# Mutating a nanobody against arsenate reductase

Target, arsenate reductase: MSDITIYHNPKCGTSRNTLEMIRNSGTEPQVIEYLKTPPTREQLVALIAASGLPVRELIRSKEALFTELGLADPTKTDDELIDAMIAHPILMNRPIVVTPLGIRLCRPAEVVREILPQPR

Starting nanobody, numbered sequentially: DVQLVESGGGLVQPGGSLRLSCAASGFTFSDYSMGWFRQAPGKEREFIGSIDRSGGSTFYAVSEKGRFTISRDNSKNTLYLQMNSLRPEDTAVYYCAAWRTDYRLLTIYWGQGTLVTVSS

All structures here are computed, and the effects on binding are predictions that no experiment has tested.

## Round 1: S to Q at position 57

Q: Binder S57, in the CDR2 loop, only grazes target L101. Is the binder weaker or stronger with Q there?

A: Stronger, by prediction, so this becomes the parent sequence for further mutations. Q57 rests against target L101, P117 and Q118, probably because its longer side chain spans a gap that serine cannot.

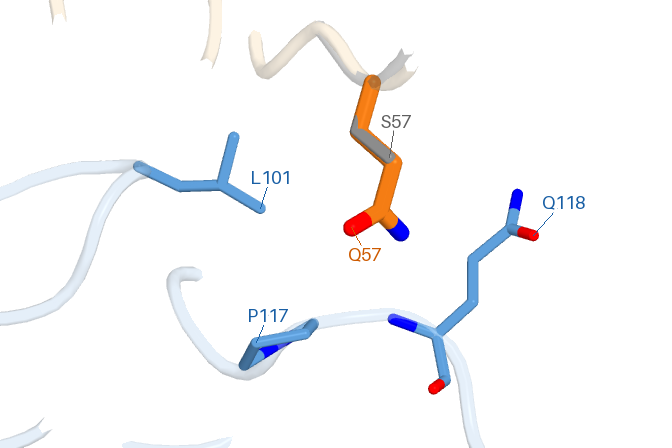
S to Q at position 57, with the old side chain gray, the new one orange, and target L101, P117 and Q118 blue. Dashes in these pictures mark polar contacts in a single prediction; the text counts only contacts that most of the models share.

## Round 2: R to E at position 53

Q: Binder R53 forms a salt bridge with target D3. Can the E variant out-bind the parent sequence?

A: No, it is predicted to fall far short. No reliable binding pose emerges, likely because reversing the charge turns attraction to D3 into repulsion.

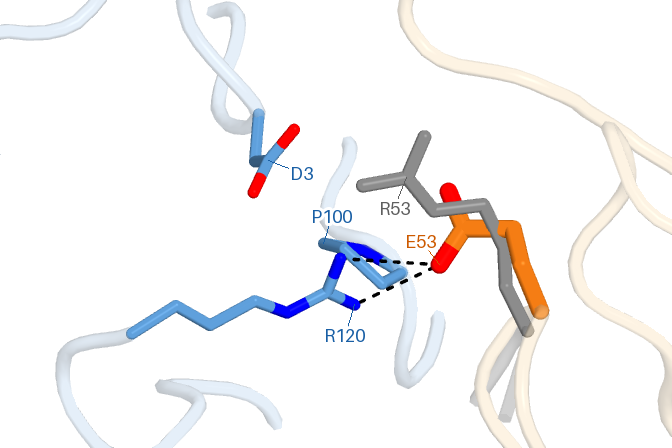
R to E at position 53, with target D3, P100 and R120.

## Round 3: D to Y at position 52, T to A at 101, Y to H at 103

Q: Binder D52 brushes target P100 and L101, binder T101 brushes target T5, Q30 and V98, and binder Y103 leans on Q30. Is this combination beneficial, detrimental, or neutral?

A: Detrimental, severely so in the prediction. No convincing complex forms, and the blame cannot be assigned to any one mutation.

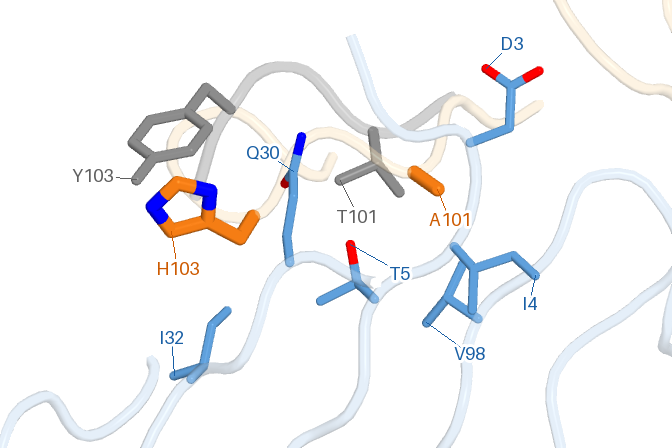
T to A at position 101 and Y to H at 103, with target T5, Q30 and V98.

## Round 4: Q to M at position 57

Q: Binder Q57 lies against target L101, P117 and Q118. How should the M variant rank against the parent sequence?

A: Far below it in predicted binding, with no dependable pose. Methionine has similar reach, which suggests that glutamine's polar amide matters as well as its length.

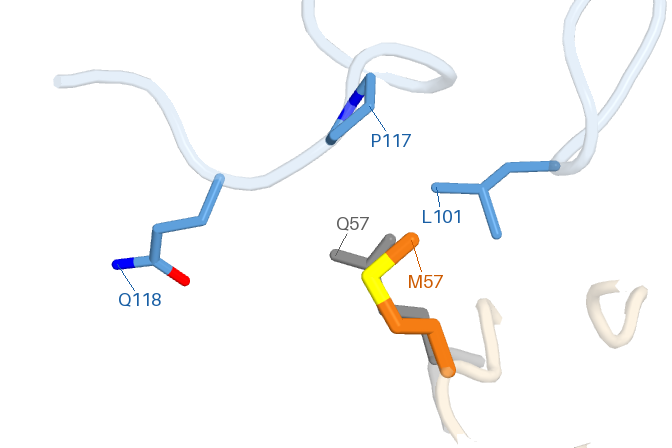
Q to M at position 57, with target L101, P117 and Q118.

## Round 5: Q to S at position 57, W to L at 99, I to L at 108

Q: Binder Q57 meets target L101, P117 and Q118, binder W99 lies along target T99 to I103, and binder I108 touches target A46. Would these mutations strengthen the grip?

A: No, they greatly weaken the predicted grip, leaving no credible pose. The starting design docks with serine at 57, so the other mutations probably contribute.

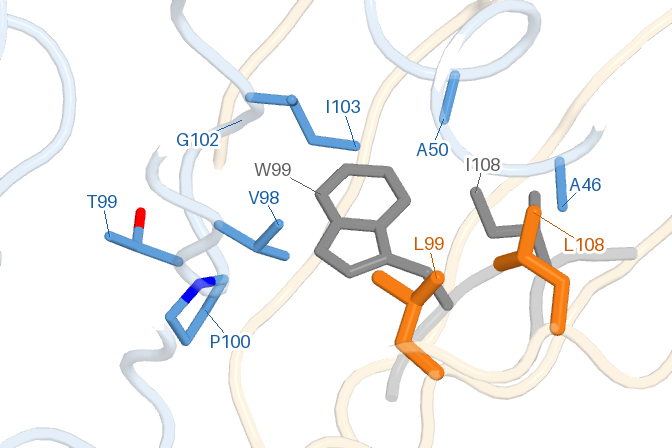
W to L at position 99 and I to L at 108, with target A46, T99, P100 and I103.

## Round 6: S to E at position 33, Q to R at 57, L to D at 106

Q: Binder S33 hydrogen-bonds to the target's P100 backbone, binder Q57 meets target L101, P117 and Q118, and binder L106 contacts target L47 and I103. How would binding shift with these mutations?

A: It would probably not shift much, and the parent sequence stays. The modelled pose changes, however: binder R57 hydrogen-bonds to target S61, while binder E33 and D106 make no lasting contact. The tie therefore does not show that the original site accepts these charges.

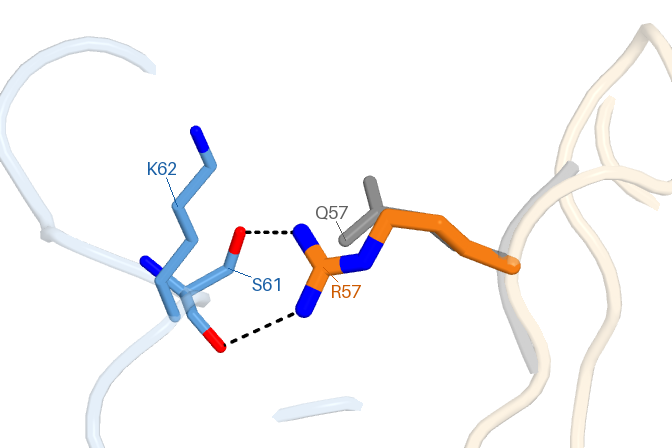
Q to R at position 57, with target S61 and K62 and the old binder laid onto the new pose.

## Round 7: D to S at position 52, Q to S at 57, Y to D at 103

Q: Binder D52 skims target P100 and L101, binder Q57 meets target L101, P117 and Q118, and binder Y103 touches target Q30. Is the mutated binder weaker or stronger?

A: Much weaker, by prediction, with no settled pose. Losing glutamine's reach likely hurts, but the individual effects cannot be separated.

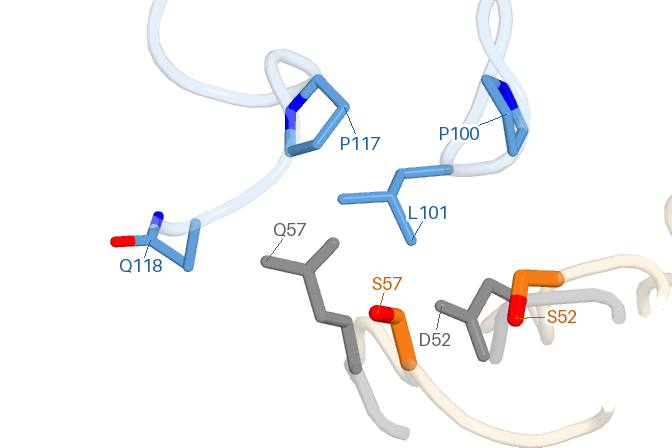
Q to S at position 57 and D to S at 52, with target P100, L101, P117 and Q118.

## Round 8: W to L at position 99

Q: Binder W99, in CDR3, hydrogen-bonds to the target's T99 backbone and covers target P100 through I103. Can the L variant out-bind the parent sequence?

A: No, its computed binding falls far short, with no reliable pose. Leucine lacks tryptophan's broad ring and side-chain hydrogen-bond donor, both plausibly needed here. This mutation alone could account for round 5.

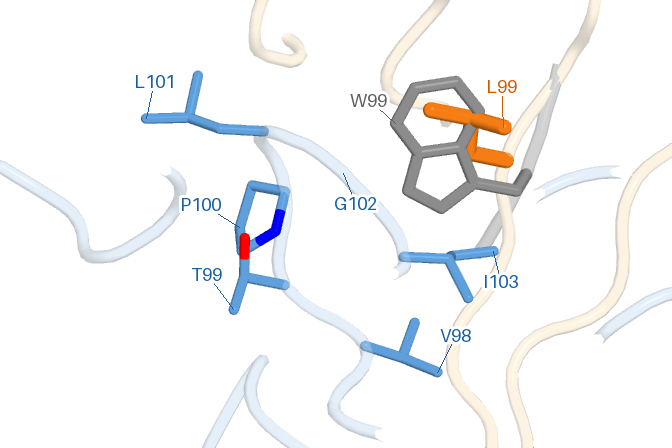
W to L at position 99, laid onto the parent's pose, with target V98 through I103.

## Round 9: Q to T at position 57

Q: Binder Q57 reaches target L101, P117 and Q118. Is T here beneficial, detrimental, or neutral?

A: Strongly detrimental, the prediction says, and no convincing complex appears. Threonine is polar but short, and its branching may explain why it fares worse than serine.

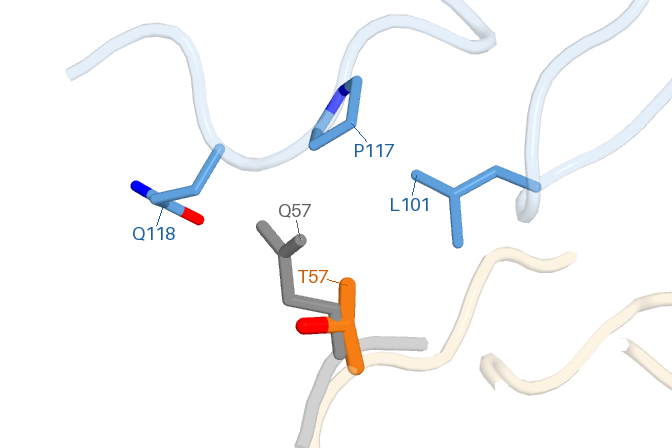
Q to T at position 57, with target L101, P117 and Q118.

## Round 10: S to M at position 33

Q: Binder S33, in CDR1, nestles against target P100 and hydrogen-bonds to its backbone. How should the M variant rank against the parent sequence?

A: Far below it in expected binding, without a trustworthy pose. Methionine removes the hydroxyl and probably crowds the target loop. The glutamate of round 6 likewise fails to keep this contact.

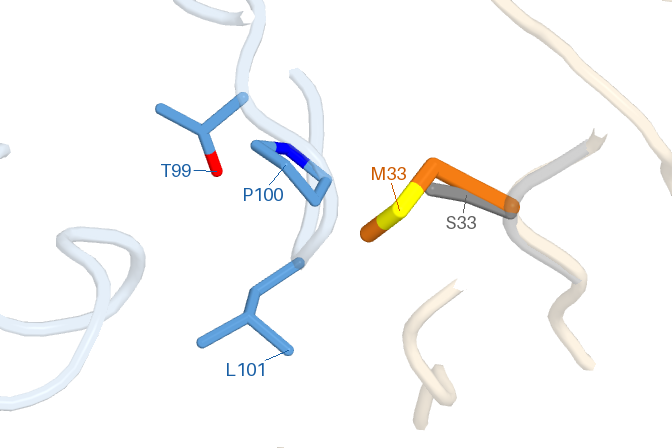
S to M at position 33, laid onto the parent's pose, with target T99, P100 and L101.

## Round 11: Y to H at position 103, R to G at 104, I to L at 108

Q: Binder Y103 leans on target Q30, the binder's R104 backbone hydrogen-bonds to that residue, and binder I108 touches target A46. Would these mutations strengthen the grip?

A: Yes, they greatly strengthen predicted binding, and all three enter the parent sequence. Binder H103 meets target M1, binder G104 grazes target T5, Y7, Q30 and I32, and binder L108 keeps the A46 contact. Glycine may let CDR3 settle more comfortably, but no mutation is isolated and the contacts alone do not explain the gain.

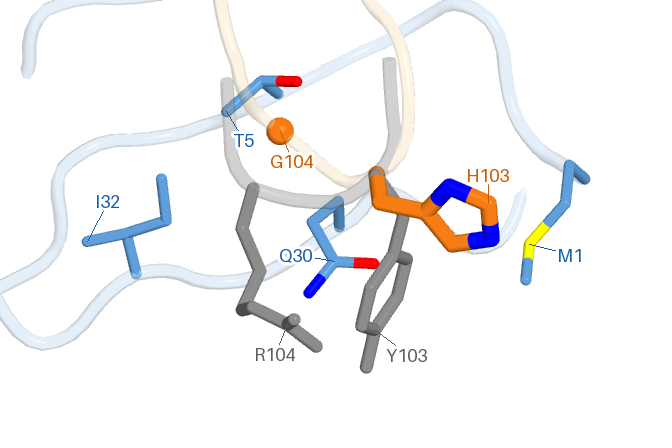
R to G at position 104 and Y to H at 103, with target M1, T5, Q30 and I32.

## Round 12: Q to S at position 57, T to L at 101, D to L at 102

Q: Binder Q57 now also hydrogen-bonds to the target's Q118 backbone, binder T101 rests on target V98, and binder D102 has no persistent partner. How would binding shift with these mutations?

A: It is predicted to weaken sharply, and no clear pose remains. Lost glutamine contacts and extra bulk at 101 are plausible causes, though neither is tested alone here.

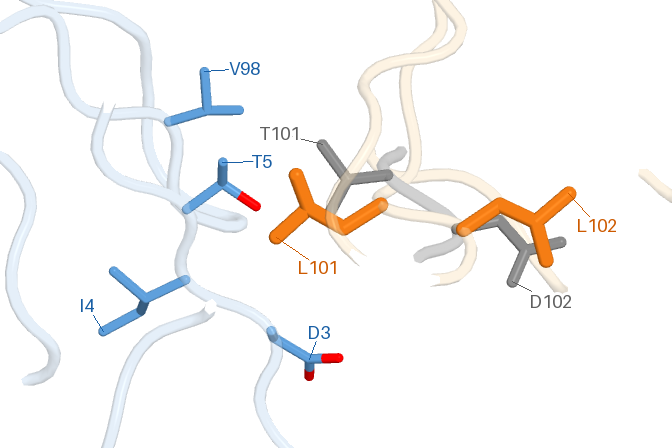
T to L at position 101 and D to L at 102, with target D3, T5 and V98.

## Round 13: H to N at position 103

Q: Binder H103 touches target M1. Is the binder weaker or stronger with N there?

A: Neither, by prediction, so histidine stays. The backbones of binder N103 and L106 hydrogen-bond to target Q30 and Q43, respectively, perhaps offsetting the lost M1 contact.

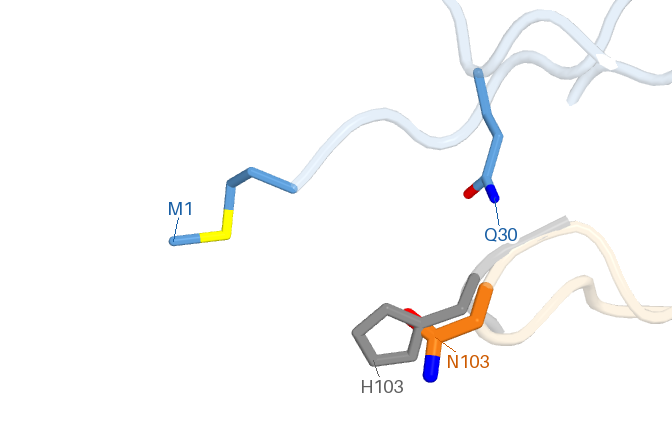
H to N at position 103, with target M1 and Q30.

## Round 14: T to Y at position 101

Q: Binder T101 sits against V98 on a target strand. Can the Y variant out-bind the parent sequence?

A: No, it is expected to fall far short, with no credible pose. The aromatic ring is probably too large for the space that threonine fills.

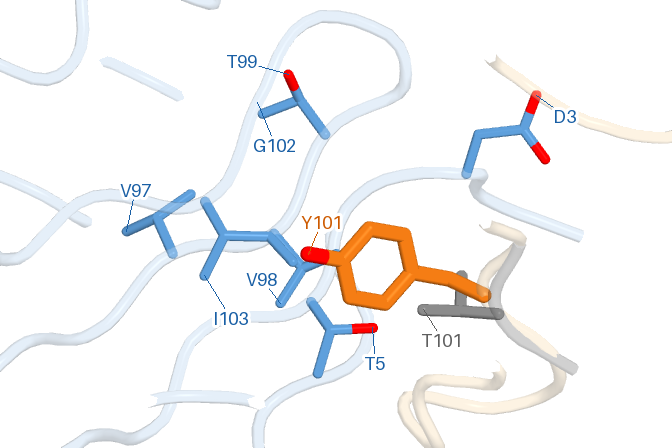
T to Y at position 101, laid onto the parent's pose, with target D3, T5 and V98.

## Round 15: T to I at position 107

Q: Binder T107 has no consistent contact with the target. Is I here beneficial, detrimental, or neutral?

A: Beneficial in the prediction, and it joins the parent sequence. I107 has no steady partner either. Elsewhere, hydrogen bonds appear between binder Q57 and the target's L116 backbone, and between the binder's G104 backbone and target T5. Binder H103 leaves target M1, and binder L106 leaves target I103. The benefit seems indirect, perhaps through the shape of CDR3.

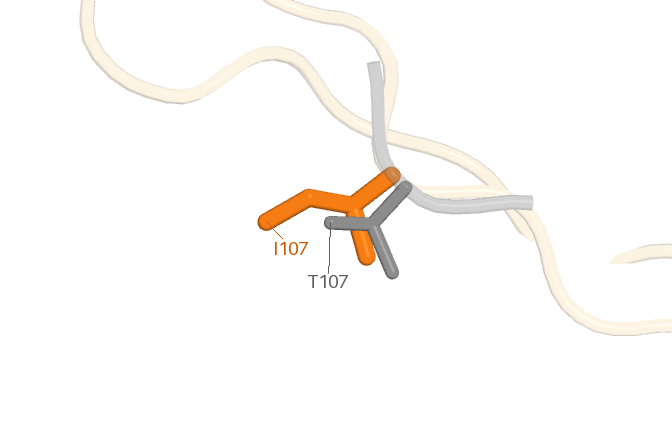
T to I at position 107, with no target residue near enough to draw.

## Round 16: T to W at position 58

Q: Binder T58 lightly touches target L101. How should the W variant rank against the parent sequence?

A: About level in predicted binding, so threonine stays. W58 still only skims L101, and binder Q57 loses its hydrogen bond to target L116. The added bulk apparently finds little to hold.

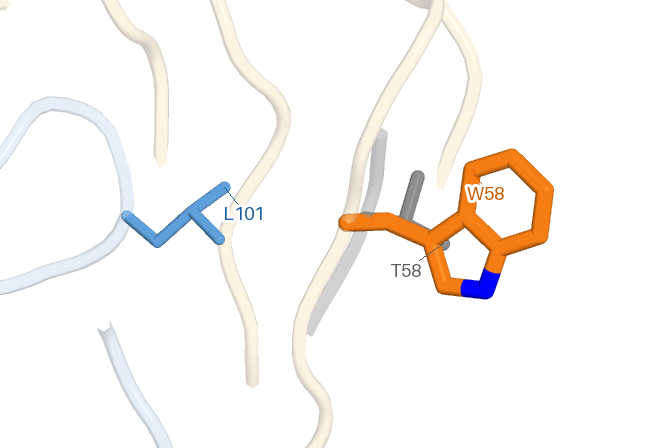
T to W at position 58, with target L101.

## What this target wants from a binder

The best design comes from round 15 and is predicted to bind far better than the start. It carries S to Q at position 57, Y to H at 103, R to G at 104, T to I at 107 and I to L at 108.

Final sequence: DVQLVESGGGLVQPGGSLRLSCAASGFTFSDYSMGWFRQAPGKEREFIGSIDRSGGQTFYAVSEKGRFTISRDNSKNTLYLQMNSLRPEDTAVYYCAAWRTDHGLLILYWGQGTLVTVSS

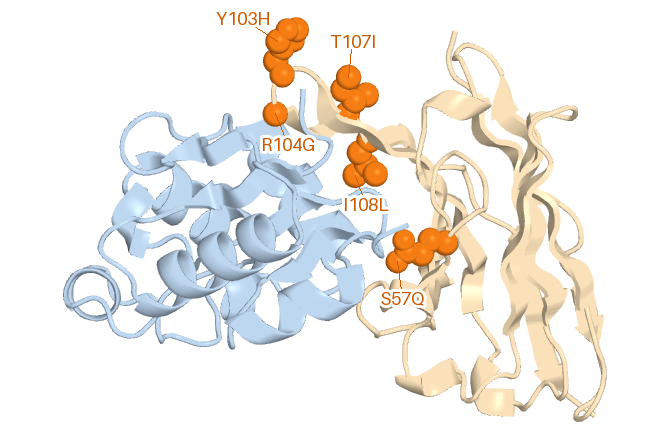
The final complex, with the target pale blue, the binder pale orange and the side chains that differ from the start as orange spheres.

The predictions favor a binder that surrounds the target's P100 and L101 loop and hydrogen-bonds to the backbone there, using small serines at 33 and 50 and a broad tryptophan at 99. They also favor a positive charge at 53 facing target D3, a long amide at 57 reaching target L116 to Q118, and a compact threonine at 101 against target V98.

Binder F37, L106, L108 and W110 supply hydrophobic cover for the target helix spanning A46 to A50, and binder F59 meets target E114 and I115, though none of these is tested alone. In CDR3, the predictions prefer H103, G104 and L108 as a set, plus isoleucine at 107.

They argue against a negative charge at 53, bulk at 33 or 101, leucine at 99, and short or nonpolar side chains at 57.